User: The target is the delta subunit of Fe-only/vanadium nitrogenase from Desulfobacter, or possibly one domain of it.

Its sequence: MMKDKIEAVVNYIQERCLWQFVSRSWDREENIQGIMEMAVSLFNDEKVVLETDYDRCWFADAKIFISDVKRLFSWSKDLTKEEAKALFTGVKDRMLEITVEKSRNEELNVPYY

The starting 91-residue minibinder: MTEKQRELLKEFHEKLMRAYVRGYEILDERGDEEAAVALHRYYSRVKKKTVKKIVRNPDVDREEILEKARELLEAAERGDLEELARLARSA

Where does the binder sit?

Model: Its first two helices cover a helical stretch of the target from Asp53 to Ile64, and reach target loops around Trp26 and Tyr113. Every structure here, and every gain, loss or lack of change, is computed rather than measured.

All mutations are in the binder, as is any residue not marked as the target's. Each variant is compared with the parent sequence, meaning the best design so far.

User: His13 rests on target Trp26, Met17 on target Tyr54 and Cys57, and His40 on target Ile64. Would H13K+M17A+H40S strengthen the binder's grip?

Model: No, the predicted grip is far weaker, with no reliable placement. Changing three packing residues together may remove too much support.

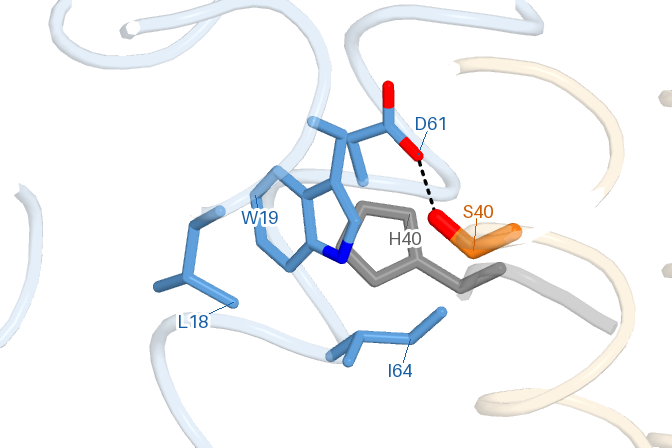
H40S near target Trp19, Asp61 and Ile64, with the old side chain gray, the new one orange and target residues blue. Throughout, dashed lines are the polar contacts of just the one model drawn; the text follows the consensus of the predictions, so the two can differ.

User: Arg18 pairs with target Asp53, Ala36 grazes target Ile64, Arg41 sits near like-charged target Arg16, and Lys52 touches target Val110. Does R18Y+A36D+R41M+K52L help or hurt?

Model: It hurts predicted binding, and the docking becomes uncertain. Losing the salt bridge may outweigh any relief from repulsion.

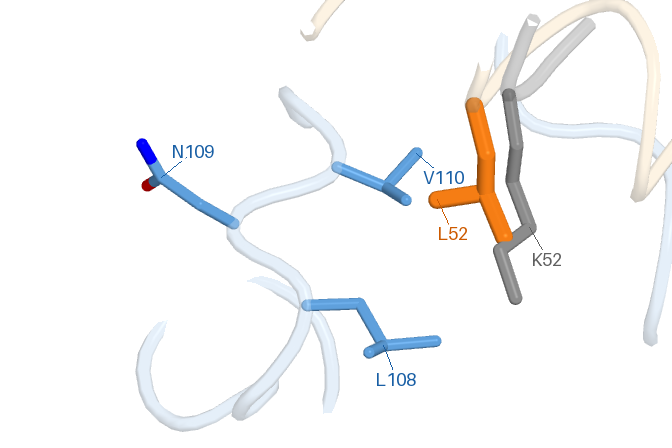
K52L beside target Leu108, Asn109 and Val110.

User: Met1 and Leu9 touch target Tyr113, Tyr20 hydrogen-bonds to target Asp61, and Tyr43 brushes target Cys57. Does M1W+L9R+Y20K+Y43N make a weaker binder?

Model: Yes, far weaker in the prediction. No clear arrangement emerges, perhaps because charged side chains replace the packing surfaces of Leu9 and Tyr20.

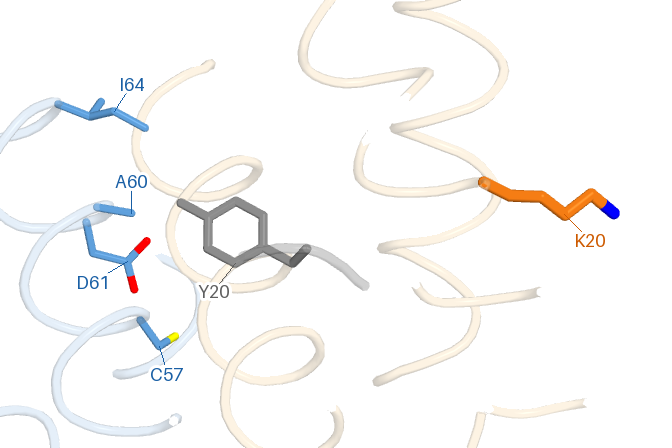
Y20K overlaid on the earlier pose, near target Cys57, Ala60 and Asp61.

User: I'm thinking about L9F+V21K+D28E+V37F. Leu9 meets target Trp26, Val21 target Arg56 and Cys57, and Asp28 target Lys63, while Val37 skims target Ile64. Worth it?

Model: Probably not; binding is predicted to fall sharply. The new contacts are uncertain, but Lys21 could be repelled by target Arg56.

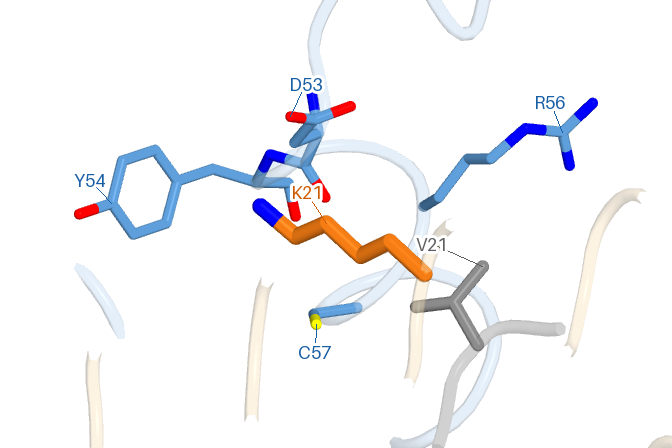
V21K among target Asp53, Arg56 and Cys57.

User: Lys10 touches target Trp26, His40 target Ile64, and Val55 target Pro111, while Lys48 has no regular partner. Would K10R+H40S+K48I+V55I strengthen the grip?

Model: Yes, it strengthens predicted binding and becomes the parent sequence. Ser40 hydrogen-bonds to target Gln20 and Asp61, with backbone hydrogen bonds to target Trp19 and Gln20. Ile48 lies against target Ser23 and Ser25, Ile55 meets target Val110, and Arg10 only grazes target Tyr113. Val37 now settles on target Ile64. A small hydroxyl side chain may suit this polar spot, though no mutation can be credited alone.

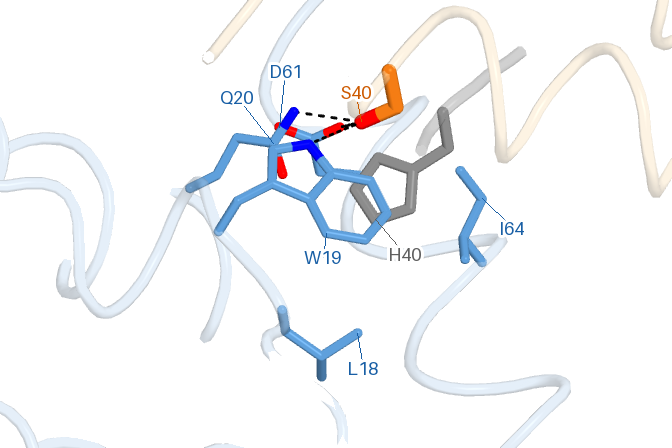
H40S with target Trp19, Gln20 and Asp61.

User: His13 and Met17 both touch target Tyr54, Ser40 has those hydrogen bonds, and Arg41 leans on target Trp19. Does H13V+M17D+S40M+R41L help or hurt?

Model: It hurts badly in the prediction, leaving no dependable pose. Methionine lacks serine's hydroxyl, and Asp17 may repel target Asp53.

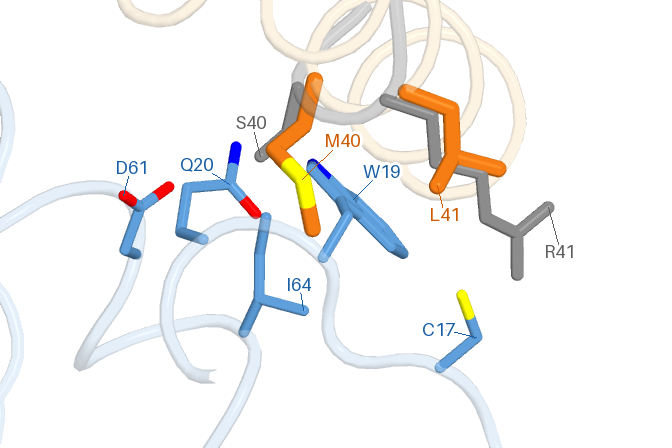
S40M+R41L overlaid on the earlier pose, near target Trp19, Gln20 and Asp61.

User: A36V+S40P+R41H+K52V changes Ser40 and Arg41 again, plus Ala36, grazing target Ile64, and Lys52, near target Arg24. Might that be a weaker binder?

Model: Yes, it is predicted to be weaker. Pro40 contacts target Gln20 and Ile64 without hydrogen bonds, and His41 has no lasting partner. Val52 reaches target Val110, but the binder shifts, and Val37, Ser44 and Ile55 lose their packing. Proline may also distort the second helix.

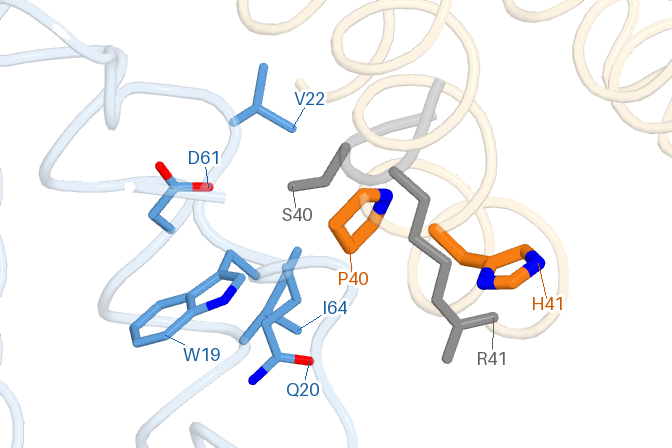
S40P+R41H beside target Trp19, Gln20 and Ile64.

User: Glu3 has no stable contact, Tyr24 covers target Ala60 and Ile64, Arg41 meets target Trp19, and Tyr43 target Cys57. Is E3M+Y24L+R41F+Y43I worth it?

Model: Probably not; a large drop in binding is predicted, with the placement unresolved. Smaller replacements for both tyrosines could leave gaps against the target helix.

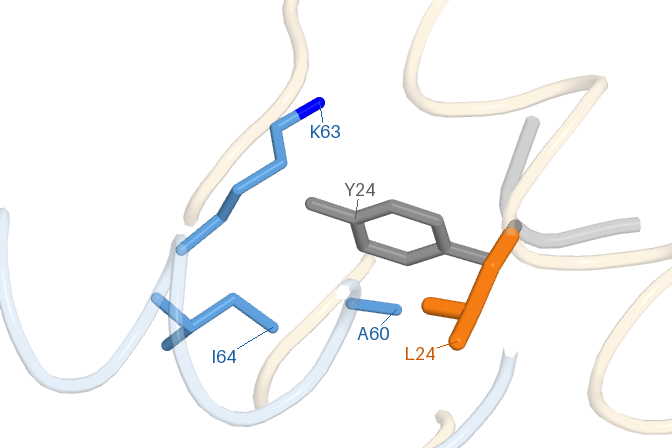
Y24L near target Ala60, Lys63 and Ile64.

User: His13 touches target Trp26 and Tyr54, Tyr24 target Ala60 and Ile64, and Ser44 target Trp19. Would H13K+Y24R+S44G tighten the grip?

Model: Yes, predicted binding improves, and this becomes the parent sequence. Binder Arg24 keeps tyrosine's packing partners and hydrogen-bonds to the backbone of target Ala60, despite nearby target Lys63. Lys13 retains target Trp26, while Gly44 loses its contact. Arginine's long stem and polar tip may explain the gain, but its effect isn't isolated.

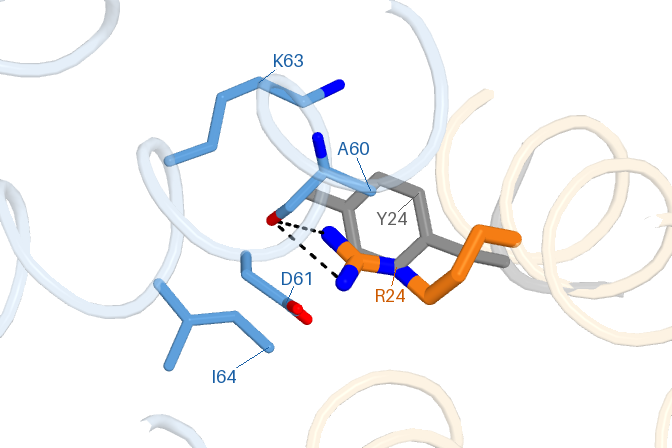
Y24R with target Ala60, Asp61, Lys63 and Ile64.

User: Tyr20 bonds to target Asp61, Val21 touches target Arg56 and Cys57, and binder Arg24 has that backbone bond. Does Y20F+V21I+R24V help or hurt?

Model: It hurts predicted binding greatly, and no convincing complex forms. Phenylalanine and valine side chains cannot supply those two hydrogen bonds, a plausible cause.

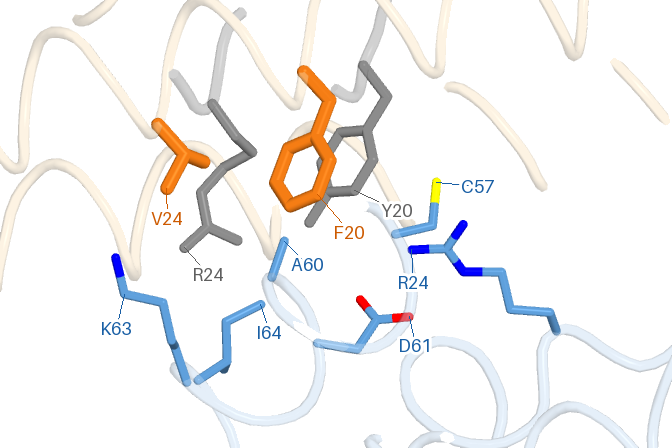
Y20F+R24V near target Cys57, Ala60 and Asp61.

User: Tyr20 and binder Arg24 hold those same bonds, and Asp28 forms a salt bridge with target Lys63. I wonder whether Y20E+R24W+D28Y makes a weaker binder.

Model: Yes, much weaker as modelled, with no trustworthy pose. Tyr28 cannot make the salt bridge, and Glu20 probably faces the negative charge of target Asp61.

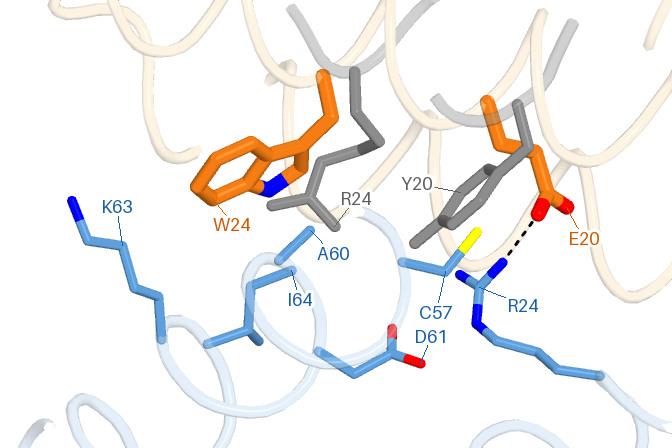
Y20E+R24W beside target Ala60, Asp61 and Lys63.

User: Consider M17F+R24W+S40E+K52Y. Met17 touches target Asp53, Tyr54 and Cys57, binder Arg24 bonds to target Ala60, Ser40 bonds to target Asp61, and Lys52 is unengaged. Worth it?

Model: Probably not; expected binding falls steeply, and the fit is unclear. The aromatic rings may crowd the interface, and Glu40 may repel target Asp61.

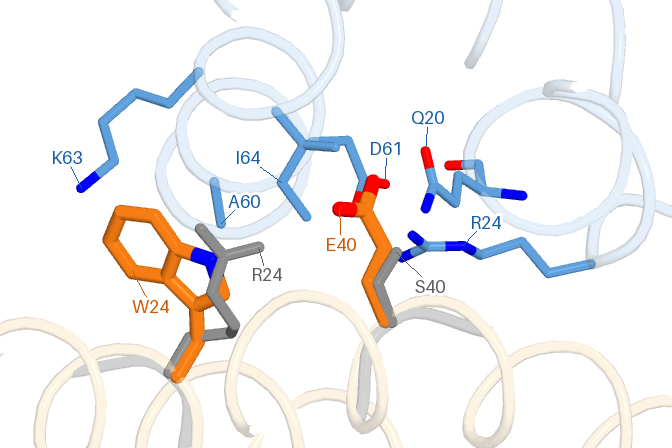
R24W+S40E overlaid on the earlier pose, near target Gln20, Ala60 and Asp61.

User: Met1 brushes target Tyr113, Glu25 brushes target Arg56, and Ser40 bonds to target Asp61. Would M1V+E25S+S40A strengthen the grip?

Model: No, the computed grip weakens greatly, and the binder's position is uncertain. Alanine is essentially serine without its hydroxyl, suggesting that smallness alone is insufficient, although the other mutations could contribute.

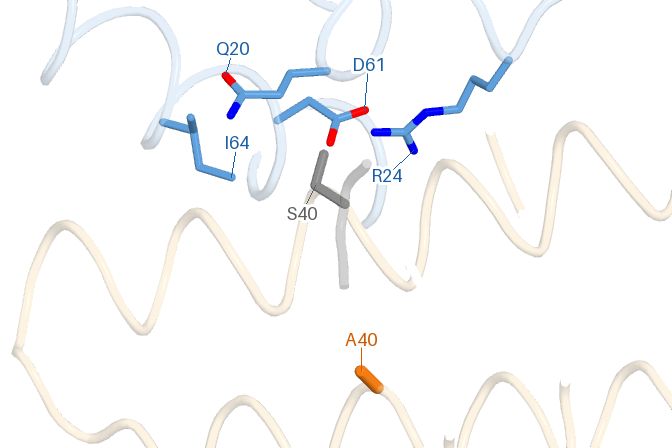
S40A overlaid on the earlier pose, near target Gln20 and Asp61.

User: Val37 meets target Ile64, Ser40 target Asp61, and Ile48 target Ser23, while Lys52 is free. Does V37I+S40H+I48K+K52R help or hurt?

Model: It hurts predicted binding severely. Yet Ile37 keeps its contact, and His40 touches target Trp19 and hydrogen-bonds to target Asp61 and the backbone of target Leu18. Lys48 only skims target Arg24, and Arg52 target Asn109. These contacts don't readily explain so large a loss, though trading packing for positive charge at position 48 may matter.

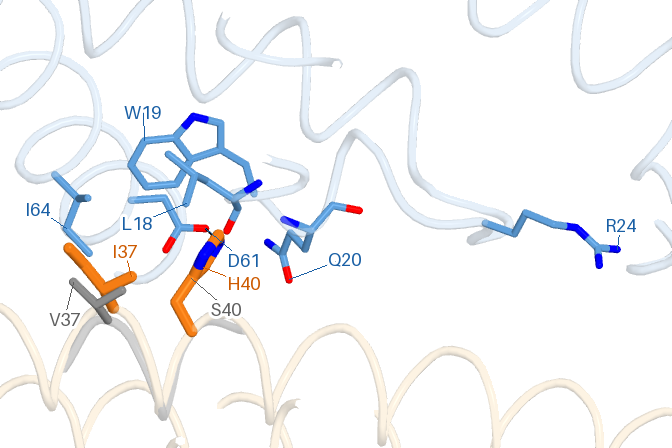
V37I+S40H among target Leu18, Trp19, Asp61 and Ile64.

User: Arg41 and Arg45 lie against target Trp19, and Ile48 against target Ser23. Can you tell me if R41A+R45D+I48M weakens the binder?

Model: Yes, it is predicted to be far weaker, with no settled placement. Removing both arginines may leave that tryptophan's ring uncovered.

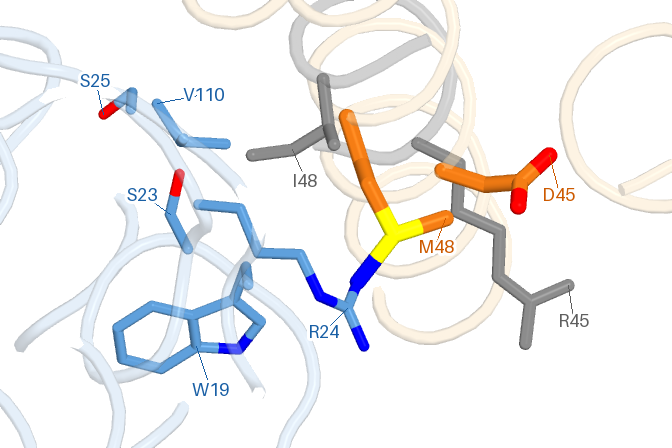
R45D+I48M near target Trp19, Ser23 and Arg24.

User: Lys13 and Lys47 touch target Trp26, Ser40 bonds to target Asp61, and Ile48 meets target Ser23. Is K13V+S40L+K47I+I48H worthwhile?

Model: Probably not; predicted binding drops a long way, and the contacts can't be assigned. Leucine cannot replace serine's hydrogen bond, and shorter, branched side chains may miss the tryptophan.

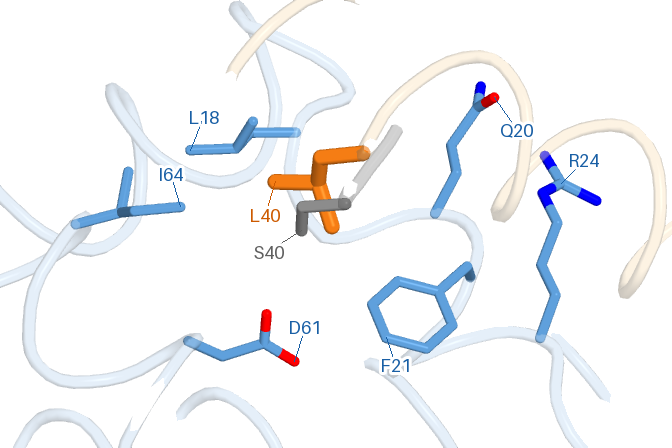
S40L beside target Gln20, Phe21 and Asp61.

User: Arg18 pairs with target Asp53, Ser40 with target Asp61, and Lys47 touches target Trp26, while Lys52 remains free. Would R18K+S40I+K47H+K52E strengthen the grip?

Model: No, the modelled grip is much weaker, without a reliable pose. Isoleucine may be too bulky and nonpolar at position 40, and Lys18 may pair less well than arginine.

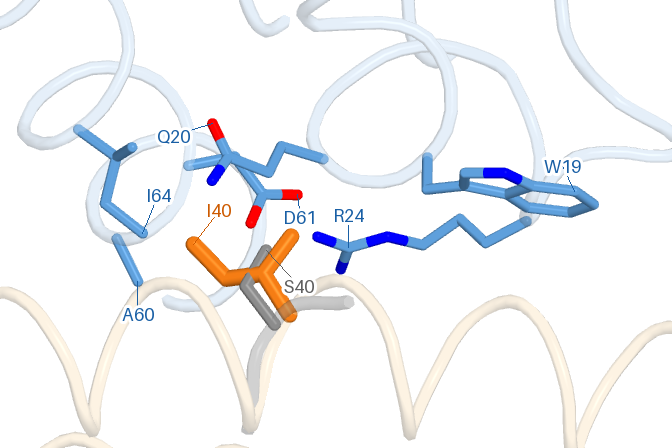
S40I overlaid on the earlier pose, near target Trp19, Gln20 and Asp61.

User: Met17 contacts target Asp53, Tyr54 and Cys57, Arg45 target Trp19, and Ile48 target Ser23. Does M17A+R45S+I48E help or hurt?

Model: It helps predicted binding, and all three mutations carry forward. Glu48 forms a salt bridge with target Arg24. Ala17 keeps only target Tyr54, Ser45 disengages, and Val21 trades target Cys57 for target Asp53. The new charge pair may outweigh the lost packing, or alanine may let the first helix seat differently.

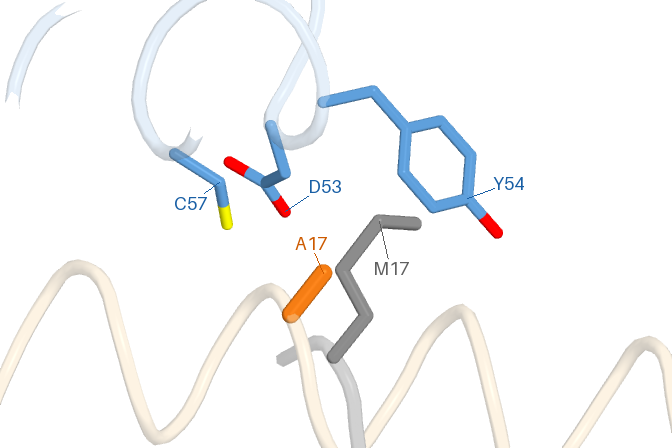
M17A near target Asp53, Tyr54 and Cys57.

User: Which design is best overall?

Model: That last variant, K10R+H13K+M17A+Y24R+H40S+S44G+R45S+K48E+V55I relative to the start. It is predicted to bind far better than the starting design, with a confidently modelled interface.

Its sequence: MTEKQRELLREFKEKLARAYVRGREILDERGDEEAAVALSRYYGSVKEKTVKKIIRNPDVDREEILEKARELLEAAERGDLEELARLARSA

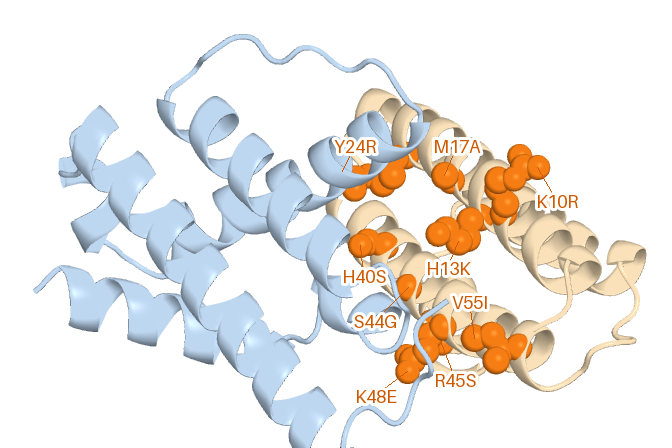
The final complex, with the target pale blue, the binder pale orange and side chains that differ from the start as orange spheres.

User: What does this target want from a binder?

Model: The predictions favor polar partners around target Asp61: hydroxyls from Tyr20 and Ser40, and binder Arg24, which forms a salt bridge with it in the final design. Complementary charges surround them, with Arg18 on target Asp53, Asp28 on target Lys63, Lys47 on target Asp27 and Glu48 on target Arg24. Packing comes from small Ala17 on target Tyr54, compact Val21 and Val37 along the target helix, Lys13 and Val51 on target Trp26, and nonpolar Met1 and Leu9 on target Tyr113.

They disfavor acids near target Asp61, and every variant replacing Tyr20, Ser40 or binder Arg24 fares worse. These preferences are inferred from grouped mutations, and context matters: H13K+M17A+H40S fares badly in the starting design, yet all three appear in the best. The predictions favor trimming large side chains when new hydrogen bonds and charge pairs accompany the change.